# Nanobody variants against L-rhamnose 1-epimerase

Target, L-rhamnose 1-epimerase: MRRVAQVIGLRPGKAAEYRELHRAVPGPVLDRLRRSHIANYSIHLLGDRLFSYFEYHGEDLAADLALMADDPATQEWWRLTAPCQRPVDEAGPGAWWASGEQVFLME

Starting nanobody, numbered sequentially along the chain: EVQLVESGGGLVQAGGSLRLFCAASGFTFSAYIMAWLRQAPGKRREWVAMINLDGSAYYADSVKDRFTISRDNAKNTVSLQMNSLKPEDTAIYFCAAFGPFSSSIEEGLAHWGQGTQVTVSS

Predicted structure:
């Protein structure tokens, strides 16, 4: 099992839209996440940033993320959510969400 | 098979212009963030421009107001118009695609082209 924590910025004026979108995430999008072995997925908004956390229970994260990218329902969802977002400087070249290093764990 | 193929590079005098193109295939282009990065000799690869799914664009400070990124989702292409070129813009320019869920190329959603050389002479 792998724990993933990430951060991304919100574009100016997009926080309300982002909250509204997440009031009722489409069932097929949630189903794709479950089939990709993603659990305990949360997104927290603070200021102009989003913090996400999820647990991955599969055997090949890259392959499960590729299945998400090929899913039509997920693609339509991303067309709504991604325009609200902008990368933070910490993300580095070629990354959308910046990944955090786990420095402490209590199970 | 995922492919990103850059073109339009070349030699140009300072103050001149070039337009780079990237043709994409093998993935659902409209669902990806597209970007241009560059790498000058002896330097780290750096971010140049990104374009979101809705066409909104972000630029590195060093190229802001001189470069324009655009995308055509019907043709699966992204372009970079480079104006007022400086010798400091000399680099290999790479087209990249990444999904809005994953955070890095190690997470399996980033794709990279082979690059196209841009050389700006003084």
């Amino acid at each position: 099992m792998r724990r993933v924590a990430q951060v991304i910025g919100l574009r100016p004026g997009k926080a309300a839209e982002y909250r509204e979108l997440h009031r009722a995430v489409p069932g097929p999008v949630l189903d794709r996440l479950r089939r990709s072995h993603i659990a305990n997925y949360s997104i927290h908004l603070l200021g102009d940033r989003l913090f996400s956390y999820f647990e991955y229970h599969g055997e090949d994260l890259a392959a499960d993320l590729a299945l998400m990218a090929d899913d039509p329902a997920t693609q339509e969802w991303w067309r709504l959510t991604a325009p609200c977002q902008r990368p933070v400087d910490e993300a580095g070249p070629g990354a959308w969400w910046a990944s955090g290093e786990q420095v402490f764990l209590m199970e | 098979e995922v492919q990103l193929v850059e073109s339009g590079g070349g030699l140009v005098q300072a103050g001149g212009s070039l337009r780079l193109f990237c043709a994409a295939s093998g993935f659902t282009f409209s669902a990806y963030i597209m970007a241009w990065l560059r790498q000058a000799p002896g330097k780290r690869r750096e971010w140049v421009a990104m374009i979101n799914l809705d066409g909104s664009a972000y630029y590195a400070d060093s190229v802001k107001d001189r470069f324009t990124i655009s995308r055509d989702n019907a043709k699966n292409t992204v372009s970079l118009q480079m104006n007022s070129l400086k010798p400091e813009d000399t680099a290999i320019y790479f087209c990249a695609a990444f999904g809005p869920f994953s955070s890095s190329i190690e997470e399996g959603l980033a794709h990279w082209g082979q690059g196209t050389q841009v050389t700006v002479s003084s």

All structures and outcomes were predicted computationally, and none was tested experimentally.

## Step 1: P100I

The CDR3 mutation P100I was predicted to be strongly damaging. Isoleucine kept proline's contacts with target W78, A82 and W97 and also reached target W96, but binder N52 and F98 lost their packing against that tryptophan. A bulkier residue may have crowded the site, or the loop may have needed proline's rigidity.

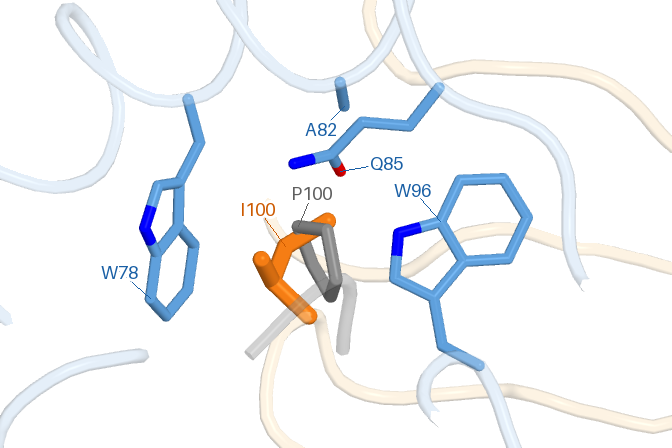
P100I near target W78, A82, Q85 and W96, with the old side chain gray, the new one orange and target residues blue. Throughout, dashed lines are the polar contacts of just the one model drawn; the discussion ignores those that don't recur across predictions.

## Step 2: Y32H and E107D

Together, Y32H in CDR1 and E107D in CDR3 were predicted to be advantageous, and the pair became the running best. Histidine, like tyrosine, only grazed target A69, and the shorter aspartate kept the salt bridge to target R2. Binder F98 lost contact with target A95. These small differences did not explain the gain.

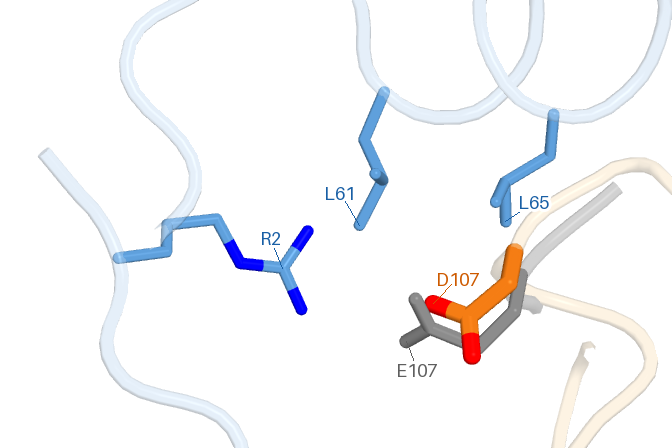
E107D beside target R2, L61 and L65.

## Step 3: P100M and I105Q

Combining P100M and I105Q in CDR3 was strongly damaging in the prediction. Methionine added packing against target W96, while glutamine gave up a marginal contact with target G94. The pose shifted, and CDR1 lost its hydrogen bonds to target Q75 and R79. The result fitted a need for proline at 100, although I105Q may have contributed.

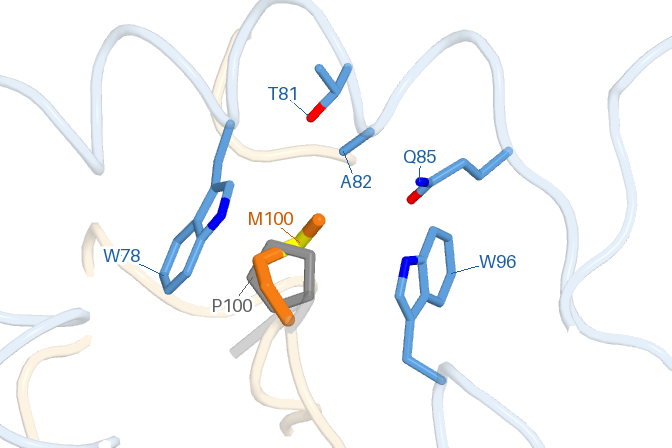
P100M among target W78, T81, A82, Q85 and W96.

## Step 4: Y58W and F101W

Y58W in CDR2 with F101W in CDR3 was predicted to be damaging. Binder F101 had filled a hydrophobic pocket lined by target L33, I38, Y41, F54, L65, M68 and W78. Tryptophan reached only L65 and W78 of that lining, perhaps because it was too large to enter. Y58W also removed a hydrogen bond to the target Q85 backbone, so either mutation could have been responsible.

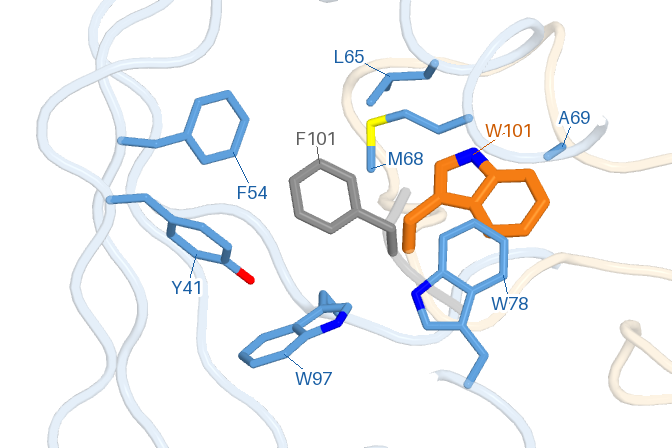
F101W with target Y41, F54, L65, M68 and W78.

## Step 5: H32W and I33F

The neighboring CDR1 mutations H32W and I33F were predicted to be severely damaging. Previously, binder H32 had brushed target A69 and binder I33 had rested against target W96. The variant could not be placed reliably on the target, so crowding by the larger rings remained only a possible explanation.

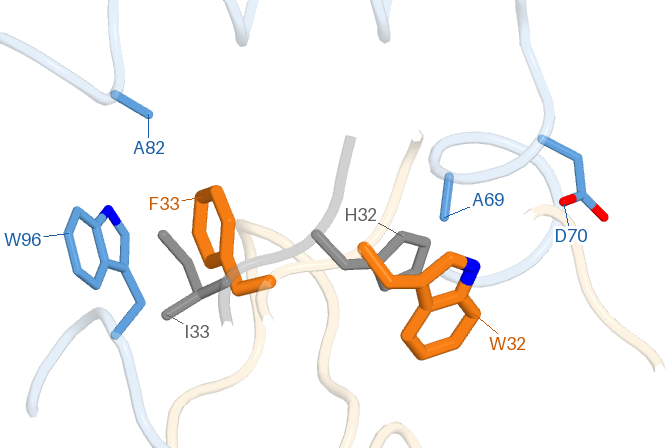
H32W and I33F with target A69, D70, A82 and W96.

## Step 6: N52V and F101M

Pairing N52V in CDR2 with F101M was predicted to have a damaging effect. Valine lay against target P83 and W96 but could not reproduce asparagine's hydrogen bonds to the backbone of target A82 and Q85. Methionine stayed in the pocket without reaching target L33 or I38. Either loss could have mattered.

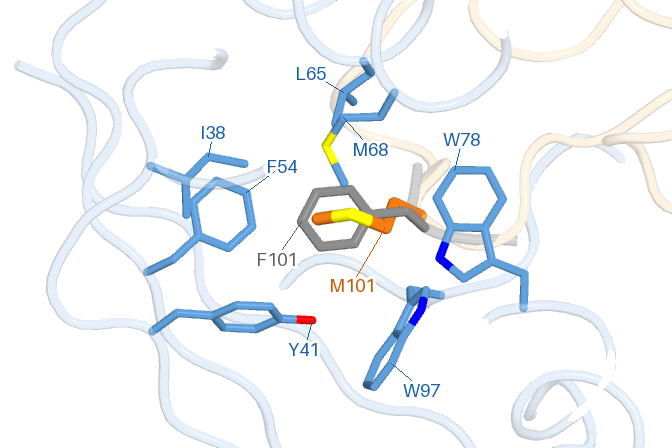
F101M among target I38, Y41, F54, L65, M68 and W78.

## Step 7: D107E

The reversion D107E was predicted to be tolerated, leaving the running best unchanged. Glutamate made no consistent target contact, but binder E106 took over the salt bridge to target R2, plausibly compensating. Because this variant differed from the start only by Y32H, it suggested that the histidine accounted for much of the gain in step 2.

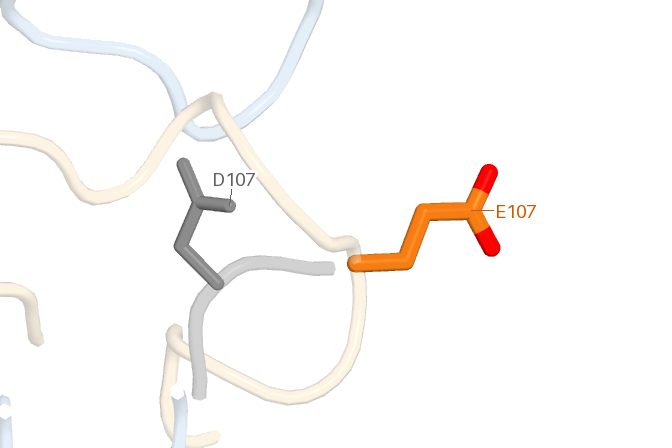
D107E, with the earlier binder superimposed on the new pose.

## Step 8: F101I

On its own, F101I was predicted to be damaging. Isoleucine retained target L65, M68 and W78 and gained a backbone hydrogen bond to target W97, but lost target L33, I38, Y41 and F54. Binder D107 also lost its salt bridge. The short, branched side chain probably underfilled a pocket suited to a phenyl ring.

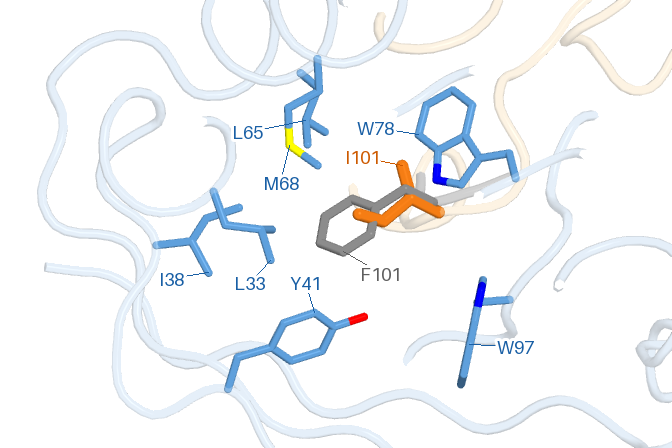
F101I with target L33, I38, Y41, L65, M68 and W78.

## Step 9: M50Y and S103I

M50Y in CDR2 and S103I in CDR3 were tolerated in the prediction and were not carried forward. Tyrosine stayed against target W96 and added a hydrogen bond to target R11. Isoleucine exchanged serine's contact with target W97 for hydrophobic packing against target V4, F54 and L61. These gains may have been offset in CDR1, which lost its hydrogen bonds to target Q75 and R79.

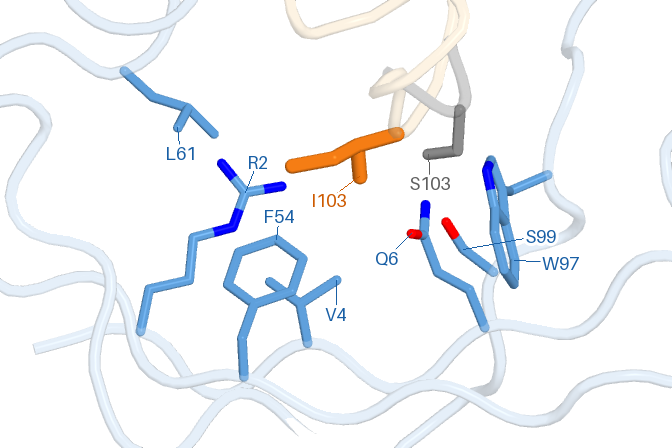
S103I near target V4, F54, L61, W97 and S99.

## Step 10: G99P

G99P in CDR3 was predicted to be advantageous and joined the running best. Glycine had scarcely reached target W78, whereas proline packed against both that residue and target A69. The added nonpolar surface, possibly with a stiffer loop, appeared to outweigh the loss of binder P100's backbone hydrogen bond to target W97 and binder F101's contact with target L33.

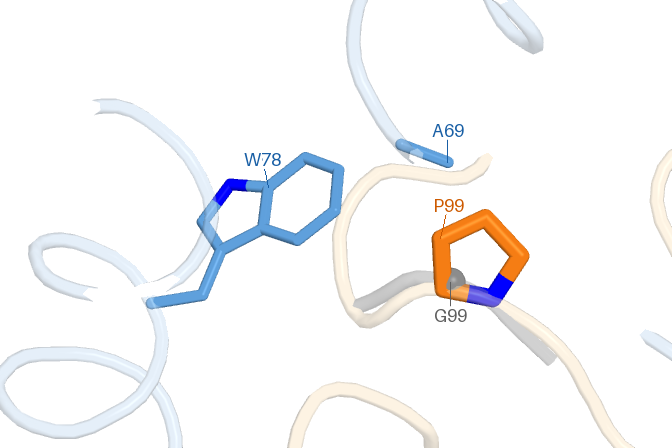
G99P beside target A69 and W78.

## Step 11: D107E

Repeated on the new running best, D107E was again predicted to be tolerated. Aspartate now made only glancing contacts, while the longer glutamate formed a salt bridge with target R2 and lay against target L61 and L65. The extra contacts brought no clear benefit, and binder D107 was retained.

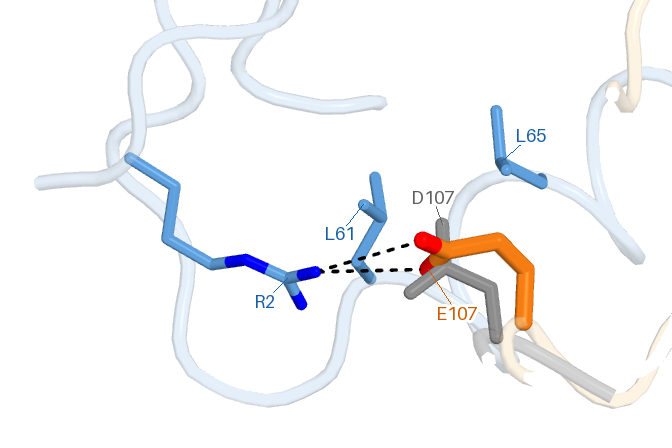
D107E near target R2, L61 and L65.

## Step 12: T28S and S104A

The prediction for T28S in CDR1 with S104A in CDR3 was neutral, so the running best stood. Serine at 28 lost threonine's hydrogen bond and packing with target Q75, while position 104 remained peripheral. New contacts from binder I105 to target G94 and from binder E106 to target S99 may have compensated.

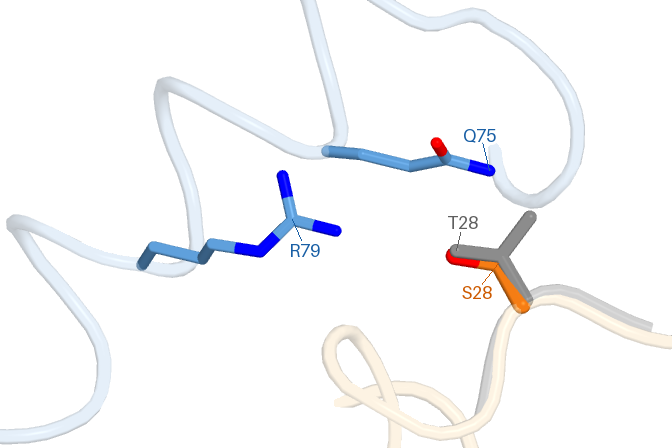
T28S beside target Q75 and R79.

## Step 13: E106Y and D107I

Replacing two CDR3 acids through E106Y and D107I was predicted to be tolerated, and neither mutation was kept. Tyrosine traded the salt bridge to target R2 for packing against target F54, L61 and L65, while isoleucine only skimmed target P93 and G94. Hydrophobic contact apparently could substitute for the charge pair.

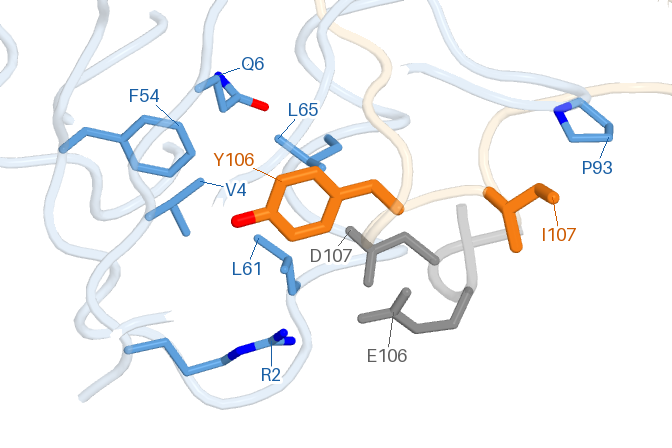
E106Y and D107I near target R2, F54, L61, L65 and P93, with the earlier binder superimposed on the new pose.

## Step 14: P99Y and S102Y

P99Y and S102Y in CDR3 were predicted to be advantageous together, and both entered the running best. Binder Y99 kept proline's contacts with target A69 and W78 and extended to target L65 and A66. Binder Y102 covered target V4, F54 and L61, whereas serine had made little contact. Both rings plausibly buried more hydrophobic surface around binder F101, but their contributions were not separated.

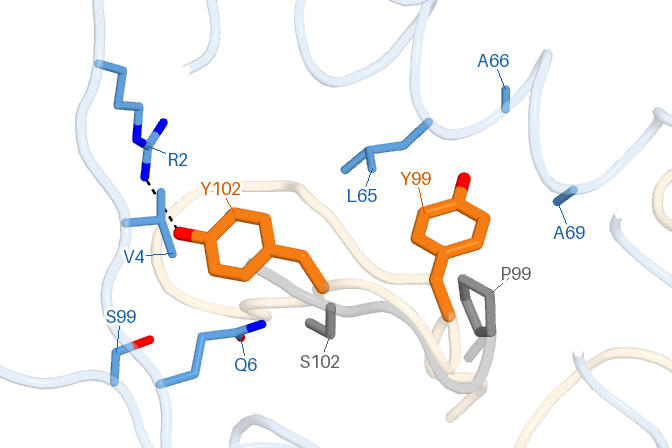
P99Y and S102Y with target V4, Q6, L65, A66 and A69.

## Step 15: Y58W and S103W

The combination of Y58W and S103W was predicted to be strongly damaging. Binder W58 kept tyrosine's packing but again lacked the hydrogen bond to the target Q85 backbone. Binder W103 pressed against target G94 and A95, which serine had only brushed, and the backbone hydrogen bonds from binder F101 to target Q6 and binder I105 to target G94 disappeared. Its bulk may have displaced CDR3, though neither mutation was tested alone.

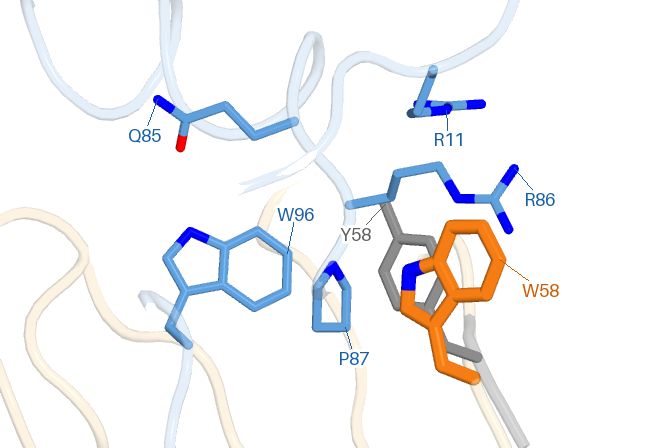
Y58W among target R11, Q85, R86, P87 and W96.

## Step 16: L53A

Shortening a CDR2 side chain with L53A was damaging in the prediction. Leucine had lain against W78, R79 and A82 on a target helix, whereas alanine hardly reached R79. CDR1 contacts also rearranged. Leucine's nonpolar bulk probably helped seat the binder on this helix.

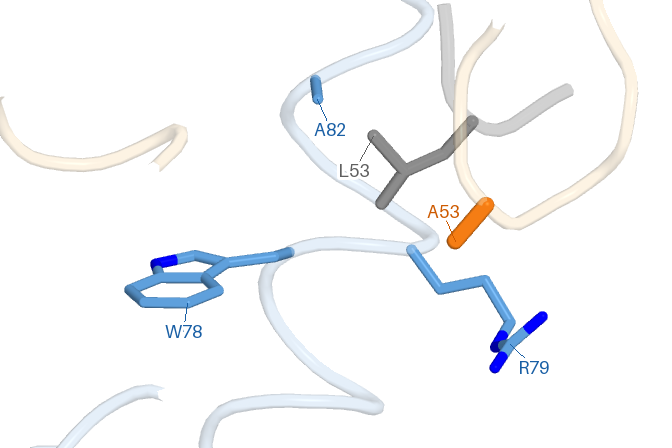
L53A beside target W78, R79 and A82.

## Step 17: S30E

S30E in CDR1 was predicted to be damaging. Glutamate lost serine's hydrogen bond to target R79 and, despite its complementary charge, formed no salt bridge. Binder T28 moved from target Q75 to target A69 and D70, and binder N52 lost its hydrogen bond to the target A82 backbone. Similar CDR1 changes had been tolerated in step 9, so the cost may have reflected the loss at N52 or a lack of compensating contacts.

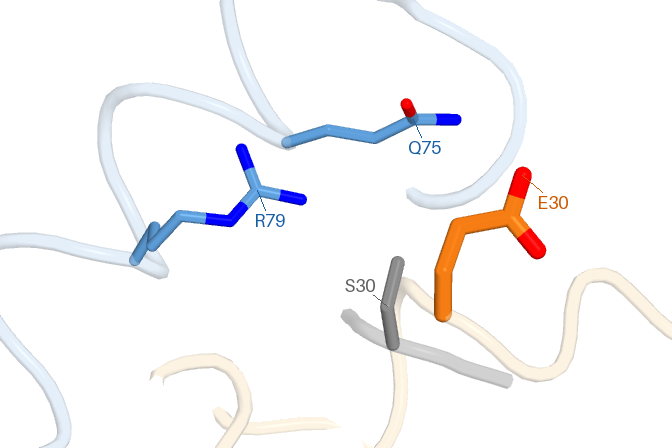
S30E near target Q75 and R79.

## The best design and what the predictions favored

The best design came from step 14. It carried Y32H, G99Y, S102Y and E107D and was predicted to be far better than the start, with a confidently modelled interface.

Final nanobody: EVQLVESGGGLVQAGGSLRLFCAASGFTFSAHIMAWLRQAPGKRREWVAMINLDGSAYYADSVKDRFTISRDNAKNTVSLQMNSLKPEDTAIYFCAAFYPFYSSIEDGLAHWGQGTQVTVSS

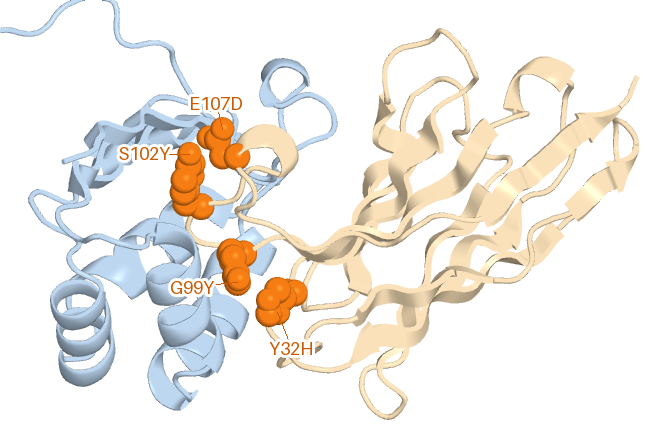
The final complex, with the target pale blue, the binder pale orange and side chains that differ from the start as orange spheres.

The predictions favored an interface centered on an aromatic stretch of CDR3. Phenylalanine at binder position 101 fitted the hydrophobic pocket best, next to proline at 100 against target W78 and A82. Tyrosines at 99 and 102 together extended the packing across target L65, A66 and A69 and onto target V4, F54 and L61.

Around this core, the favored binder residues were a hydrophobic leucine at 53 and a small, hydrogen-bonding serine at 30. Binder N52 and Y58 bonded to the target backbone and, with binder I33, packed around target W96, although these positions were changed only in pairs. Histidine appeared preferable to tyrosine at 32 for reasons the contacts did not reveal, while positions 28, 104, 106 and 107 were permissive.

The predictions argued against replacing binder P100 or F101, shortening L53 or placing glutamate at 30. Every pair that introduced tryptophan, at binder position 32, 58, 101 or 103, was also disfavored. Added bulk was predicted to help where it covered available nonpolar surface while preserving the core packing.